The target was a BrnT family toxin from an unclassified Mesorhizobium.

Target sequence: MAWILRSHHSFDFANAAIRLDDSEDFGEDRLVAIGLIGTGVHVMVYVERRYAIRVISLRKATRQEITDYVENL

Starting nanobody, numbered sequentially along the chain: QVQLQESGGGLVQAGGSLRLSCTASGRTSSINSMGWFRQAPGKEREFVATVDWKRGTTDYADSVKGRFTISRDNAKNTVYLQMNSLKPEDTAVYYCAAGVVSAGASEVPFNYWGQGTQVTVSS

Computed backbone of the complex, before any changes:
């Protein structure tokens, strides 16, 4: 039961659209990934580190973002 | 539910080369990054190299830059570590690791690990 619940909540990087967000607010490059968690399209803003990924935000995509995601793959 | 299997470790003389492999299986679509860590007896596990699975961006520990190269083969769900100009201080168990992001996480460490492969560099 627990493994099914965790599997349902994993972000699908293989099918995500990823872009660099190079805003100057922290001197570190942020990444924006649009992809699936389960059946829902989500937008994740994150930073890659040597030992971890720091998730800055994770939210459901807006309708426009879903449309853009579907039309580009 | 990712499984990692290392191979390629062994005994080599200083100055020699080895190539390690790590193959991922299971829910590999969720992998953000893969990497290599190592642990010598009596020491803390340390970072060696990492590669972002989708973007291909790499990072290396200072102690291995110029000697080690991480690469990936996405079709085989495999990451490699080419180790050249090996030194006795490279002797360690080398661990493959993968990072997967779950909903609700604010920081996601490497959360899947292989069982490790021994690399021994004799002088």
């Amino acid at each position: 039961m627990a493994w099914i619940l965790r599997s349902h909540h994993s972000f699908d990087f293989a099918n995500a659209a990823i872009r660099l967000d190079d805003s100057e607010d922290f001197g570190e490059d942020r990444l924006v990934a649009i992809g699936l968690i389960g059946t829902g399209v989500h937008v994740m803003v994150y930073v890659e580190r040597r030992y971890a990924i720091r998730v800055i935000s994770l939210r459901k995509a807006t309708r426009q973002e879903i449309t853009d995601y579907v039309e580009n793959l | 539910q990712v499984q990692l299997q290392e191979s390629g470790g062994g005994l080599v003389q200083a100055g020699g080369s080895l190539r390690l492999s790590c193959t991922a299986s299971g829910r590999t679509s969720s992998i953000n990054s893969m990497g290599w860590f190592r642990q010598a007896p009596g020491k803390e596990r340390e970072f060696v190299a990492t590669v972002d699975w989708k973007r291909g961006t790499t990072d290396y520990a200072d102690s291995v830059k110029g000697r080690f190269t991480i690469s990936r083969d996405n079709a085989k769900n495999t990451v490699y570590l080419q180790m050249n100009s090996l030194k006795p201080e490279d002797t360690a168990v080398y661990y493959c690791a993968a990072g997967v992001v779950s909903a609700g996480a604010s920081e996601v460490p490497f959360n899947y690990w292989g069982q490790g492969t021994q690399v021994t560099v004799s002088s």

All structures and outcomes described here were computed from models of the interface, and none was measured.

The first design combined the binder swaps N32→A, V101→P and P109→E, and it was predicted to bind more weakly than the start. Binder N32 and V101 had rested against target F13 and I53, with V101 also forming a backbone hydrogen bond to target F11, while P109 only grazed target Y51 and A52. The variant could not be placed reliably on the target. Proline lacks a backbone NH and may have disturbed the pairing with F11, but no swap could be blamed individually.

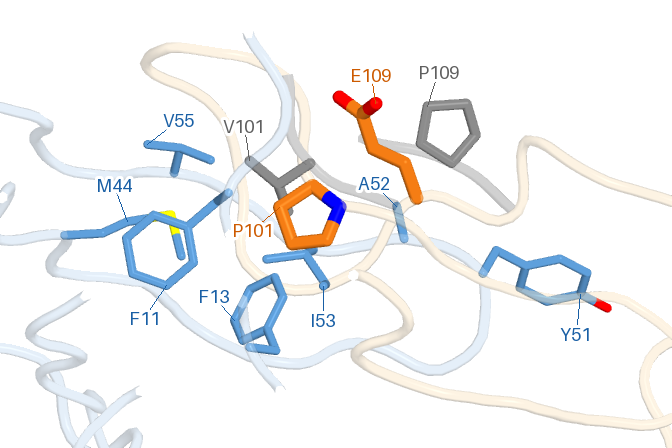
Binder V101→P and P109→E, overlaid on the earlier pose near target F11, F13, Y51 and I53, with old side chains gray, new ones orange and target residues blue. Dashes in these pictures mark polar contacts in a single prediction; only those that persist from model to model count as bonds in the text.

With V101→I alone, the starting nanobody came out behind in the prediction. Isoleucine adds just a methylene group and preserves the backbone that had paired with target F11. No dependable complex emerged, and the contacts did not explain the loss.

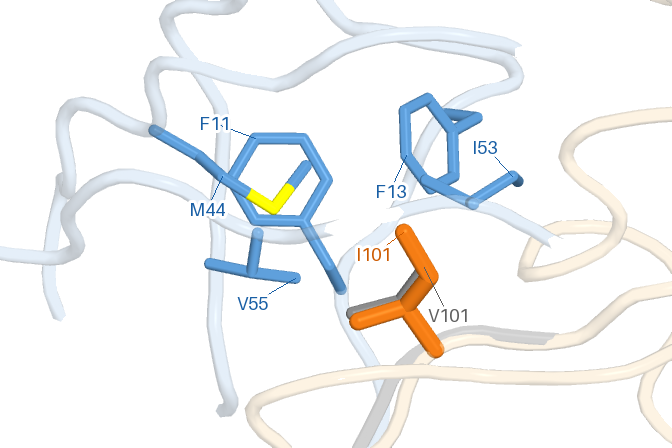
Binder V101→I beside target F11, F13, M44 and I53.

A design carrying R55→F, D59→E and A105→Y was predicted to bind worse than the start. In CDR2, binder R55 had lain against target I18 and L31 and formed a salt bridge with E48, while binder D59 paired with target R50. Binder A105 had only brushed target V55. Phenylalanine cannot replace arginine's charge, a plausible cost, although the simultaneous swaps and an uncertain binding position left the cause open.

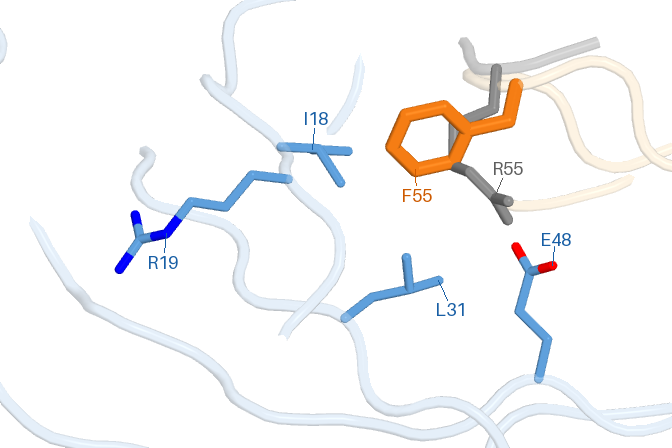
Binder R55→F near target I18, L31 and E48.

The single swap D59→N gave weaker predicted binding than the start. Asparagine is close to aspartate in size but lacks the negative charge that paired with target R50. The variant's position was unresolved, but such a small change in shape suggested that the charge mattered.

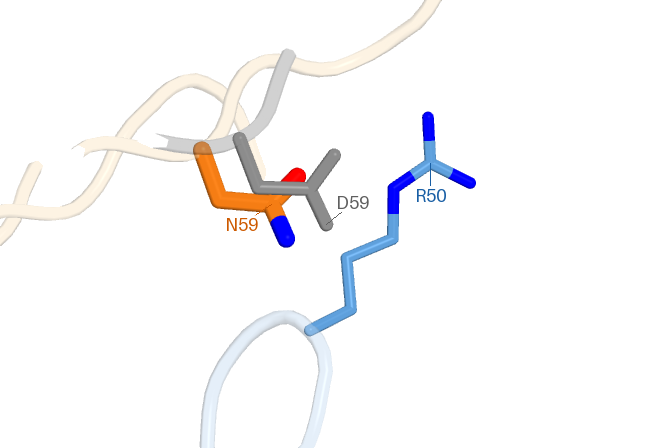
Binder D59→N beside target R50.

K54→E also fell behind the start in the prediction. Binder K54 had hydrogen-bonded to the backbone of target A14 and A16 and leaned on I18. No reliable new contacts were available, but glutamate cannot donate hydrogen bonds to backbone carbonyls as lysine does, which probably contributed.

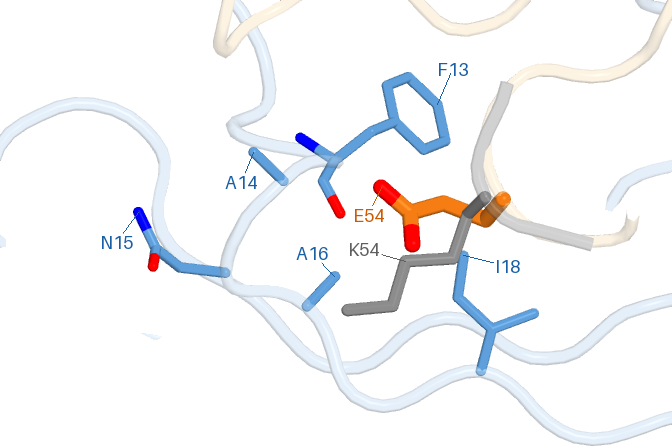
Binder K54→E near target A14, A16 and I18.

Together, S29→Q, G104→S and F110→R were predicted to weaken binding. Binder S29 had paired through its backbone with target F13 and A14, G104 had skimmed target L58, and F110 had sat against target Y51. Trading that aromatic contact for a charged side chain may have hurt, though the complex was too uncertain to tell.

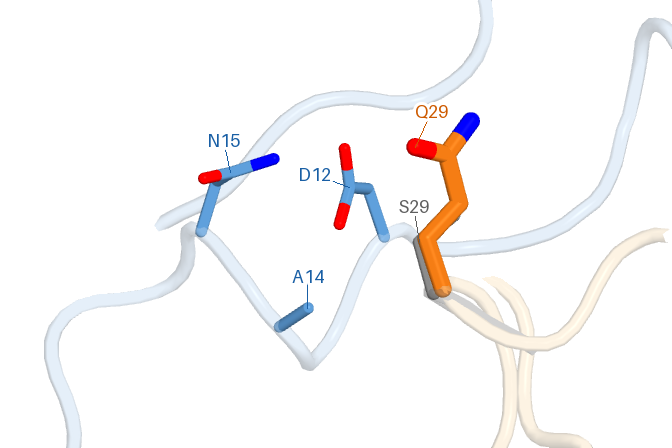
Binder S29→Q, overlaid on the earlier pose near target D12, A14 and N15.

The P109→D design was predicted to bind worse than the start. Binder P109 had made only glancing contact with target Y51 and A52, and the variant had no well-defined placement, so contacts explained little. The rigid proline may have helped shape CDR3 between binder V108 and F110, which both engaged the target.

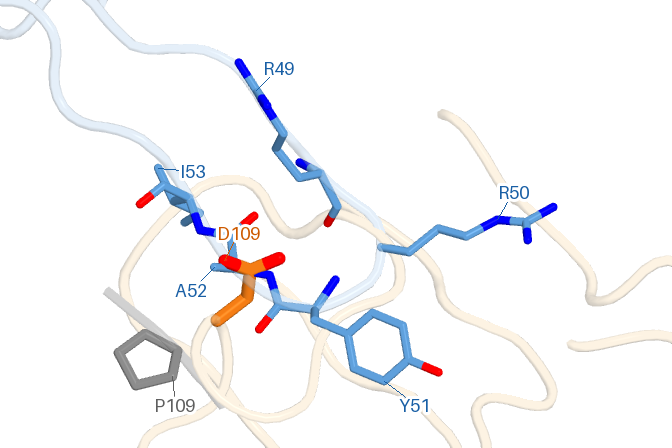
Binder P109→D, overlaid on the earlier pose near target Y51 and A52.

S29→Y came out behind in the prediction, leaving the start as the best design so far. Tyrosine could in principle keep the backbone bonds to target F13 and A14, but no trustworthy complex was obtained. Its ring may have been hard to accommodate where the chains approached so closely.

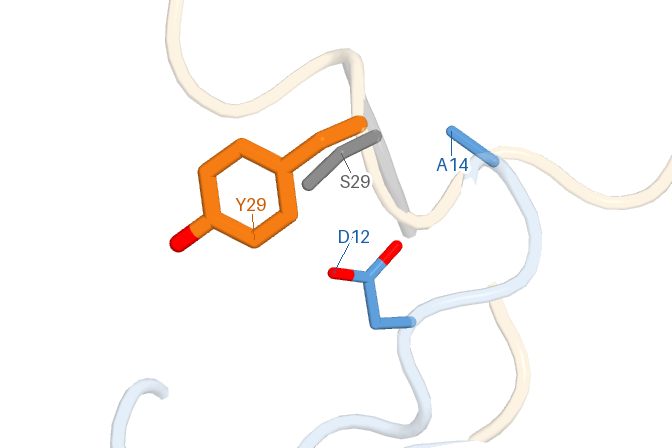
Binder S29→Y beside target D12 and A14.

The next design joined W53→S, A105→D and S106→V, and it was predicted to bind more tightly than the start. Binder S53 lightly touched target F13, whereas tryptophan had made no consistent contact. Position 105 still grazed target V55, and position 106 kept its backbone bond to that residue. Valine favors extended backbones and might have steadied the pairing with this target strand, but the contacts changed little and no swap was tested alone. All three were carried forward.

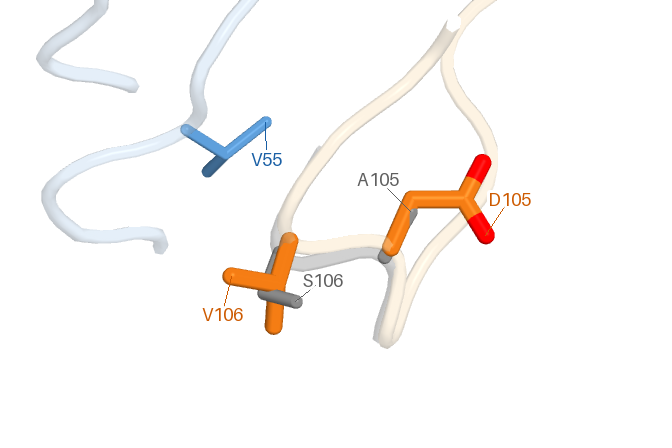
Binder S106→V and A105→D beside target V55.

Adding S30→Y, K54→V and D59→W put the design far behind the best design so far in the prediction. Binder S30 had loosely bordered target S10 through F13. Valine could not reproduce the bonds from K54 to the backbone of target A14 and A16, nor tryptophan the salt bridge from D59 to target R50. Those likely losses agreed with the earlier single swaps, although this variant's arrangement was unresolved.

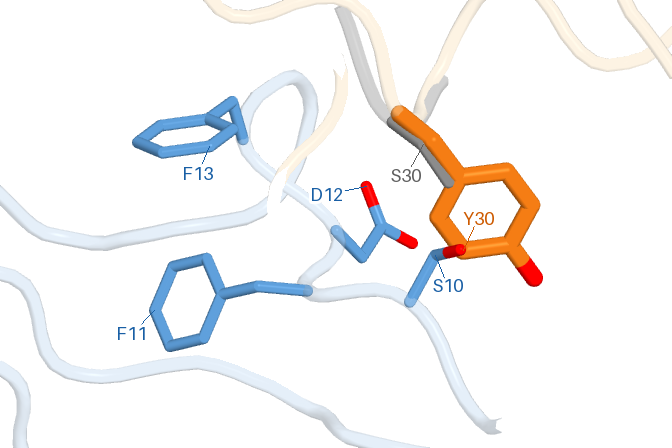
Binder S30→Y near target S10, F11, D12 and F13.

A design with I31→M, V106→Y and E107→Q was predicted to bind far more weakly than the best design so far. Binder I31 had brushed target F13, V106 had paired with the backbone of target V55, and E107 had rested on target A52. Added bulk or lost charge in CDR3 could have unsettled the strand pairing, but without a reliable complex this remained conjecture.

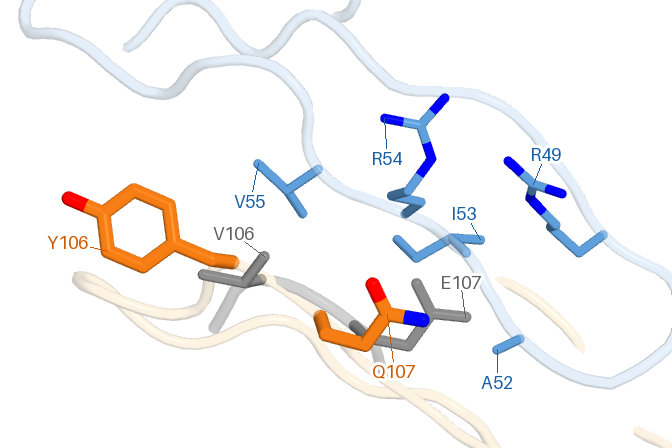
Binder E107→Q and V106→Y near target A52, R54 and V55.

With the single CDR1 swap S33→R, the design came out far ahead in the prediction. Serine had made no steady contact, whereas arginine hydrogen-bonded to the backbone of target R49 and A52. Its length and its hydrogen-bond-donating guanidinium group apparently let it reach carbonyls around this target turn, outweighing the loss of a backbone bond between binder F47 and target Y51. R33 was kept, making this the best design so far.

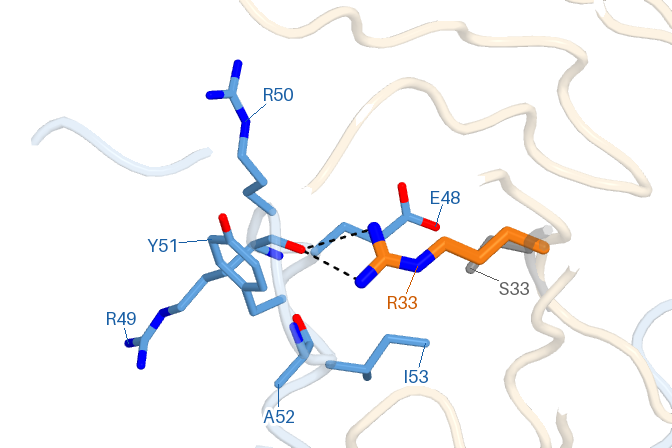
Binder S33→R beside target E48 through I53.

On that background, S29→N, R55→A and V106→D were predicted to bind worse. Binder N29 and D106 preserved their backbone bonds, N29 added contact with target A14, and binder F47 regained its bond to target Y51. A55, however, lost arginine's contacts with target I18 and L31 and its salt bridge to E48. That made R55→A the likeliest cause, though it was not isolated.

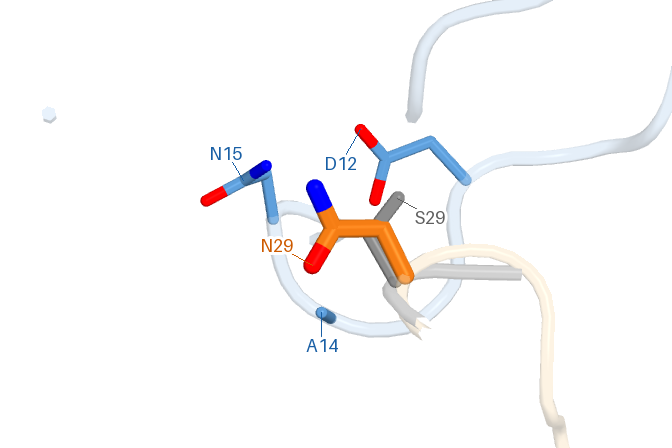
Binder S29→N near target D12, A14 and N15.

D52→G trailed the best design so far in the prediction. The swap removed a negative charge close to target E48, which might seem helpful, and binder R33 gained contact with E48. Yet the salt bridge from binder R55 to E48 disappeared. Aspartate may have held R55 in position, or glycine may have loosened CDR2.

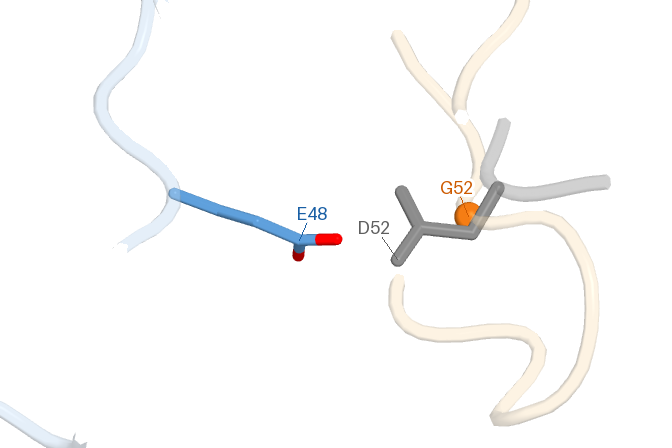
Binder D52→G beside target E48.

V101→I, now made in the best design so far, left predicted binding about the same and was not kept. Isoleucine retained the backbone bond to target F11 and the nonpolar contacts with F13, M44 and I53. Elsewhere, binder R33 gained contact with target I53, and binder F47 bonded to target Y51. Since the same swap had set back the starting nanobody, its effect seemed to depend on the surrounding interface.

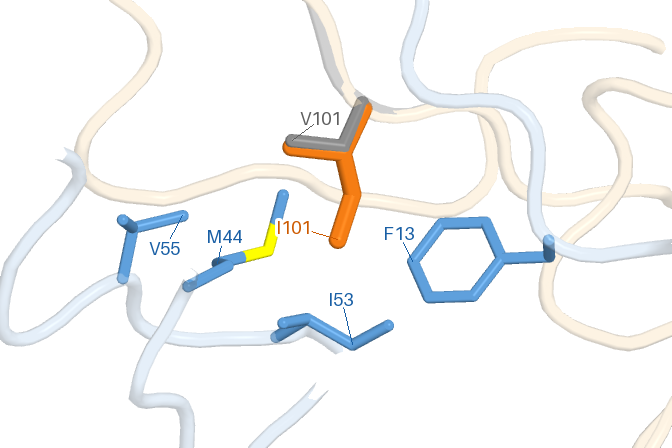
Binder V101→I near target F13, M44, I53 and V55.

The N32→Y design was predicted to bind far worse than the best design so far. Tyrosine still lay against target F13 and I53, but its neighbors' contacts shifted. Binder R33 bonded to the backbone of target R50 instead of A52, binder V101 lost target M44, and binder V108 gained packing against target I53. The larger ring probably crowded this patch and redirected R33.

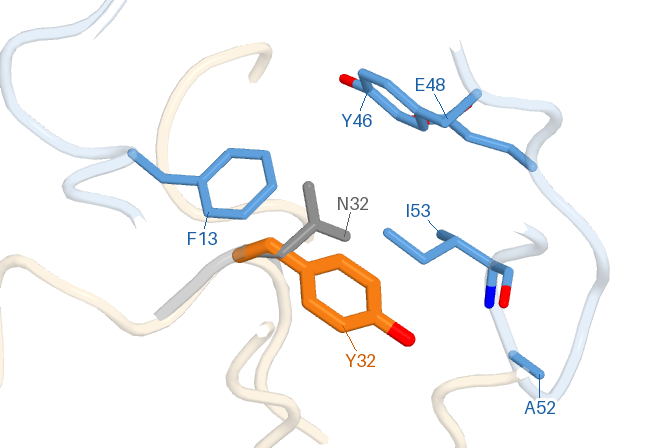
Binder N32→Y among target F13, Y46, E48, A52 and I53.

A103→D came out about level in the prediction and was not adopted. Both residues made the same backbone hydrogen bond to target H9, suggesting that this position contributed mainly through its main chain.

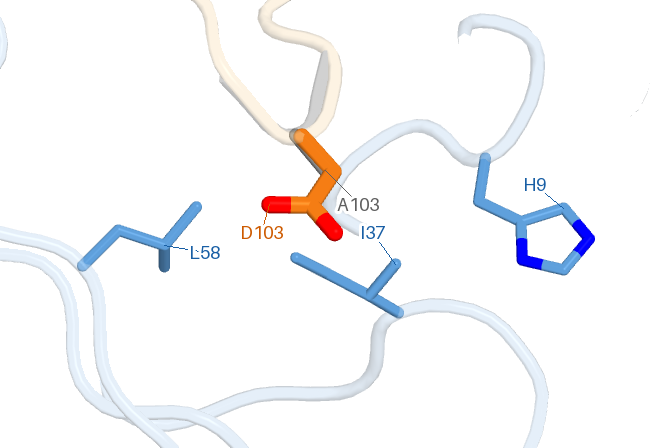
Binder A103→D near target H9, I37 and L58.

The best design overall carried S33→R, W53→S, A105→D and S106→V. It was predicted to bind far more tightly than the start, with a confidently modelled interface.

Final sequence: QVQLQESGGGLVQAGGSLRLSCTASGRTSSINRMGWFRQAPGKEREFVATVDSKRGTTDYADSVKGRFTISRDNAKNTVYLQMNSLKPEDTAVYYCAAGVVSAGDVEVPFNYWGQGTQVTVSS

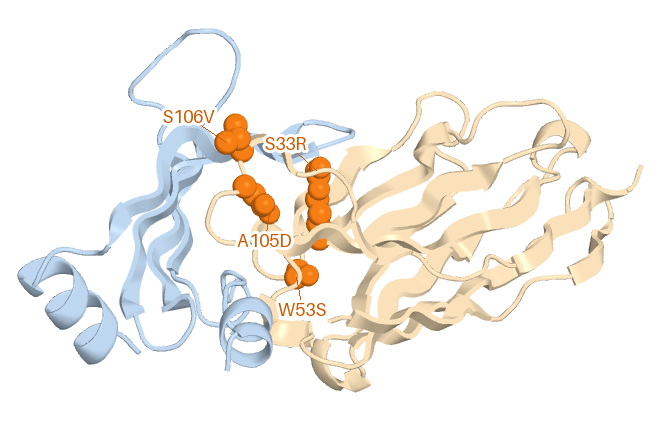
The final complex, with the target pale blue, the binder pale orange and side chains that differ from the start as orange spheres.

Against this target, the predictions favored extensive backbone pairing: binder S29 with target F13 and A14, V101 with F11, A103 with H9, V106 with V55, and V108 with I53. The clearest single gain came from arginine at binder position 33, reaching the backbone of target R49 and A52. In CDR2, they favored lysine at 54 for the backbone of target A14 and A16, arginine at 55 for target I18, L31 and E48, and aspartate at 59 for target R50. Compact side chains at binder 32 and 101 suited the nonpolar patch around target F13 and I53. Aromatic binder F37, F47 and F110 surrounded target Y51, and binder E107 formed a salt bridge with target R54. The predictions argued against bulky rings at binder 29 or 32, removing or reversing the CDR2 charges, even the seemingly repulsive D52, and replacing P109 with an acidic residue.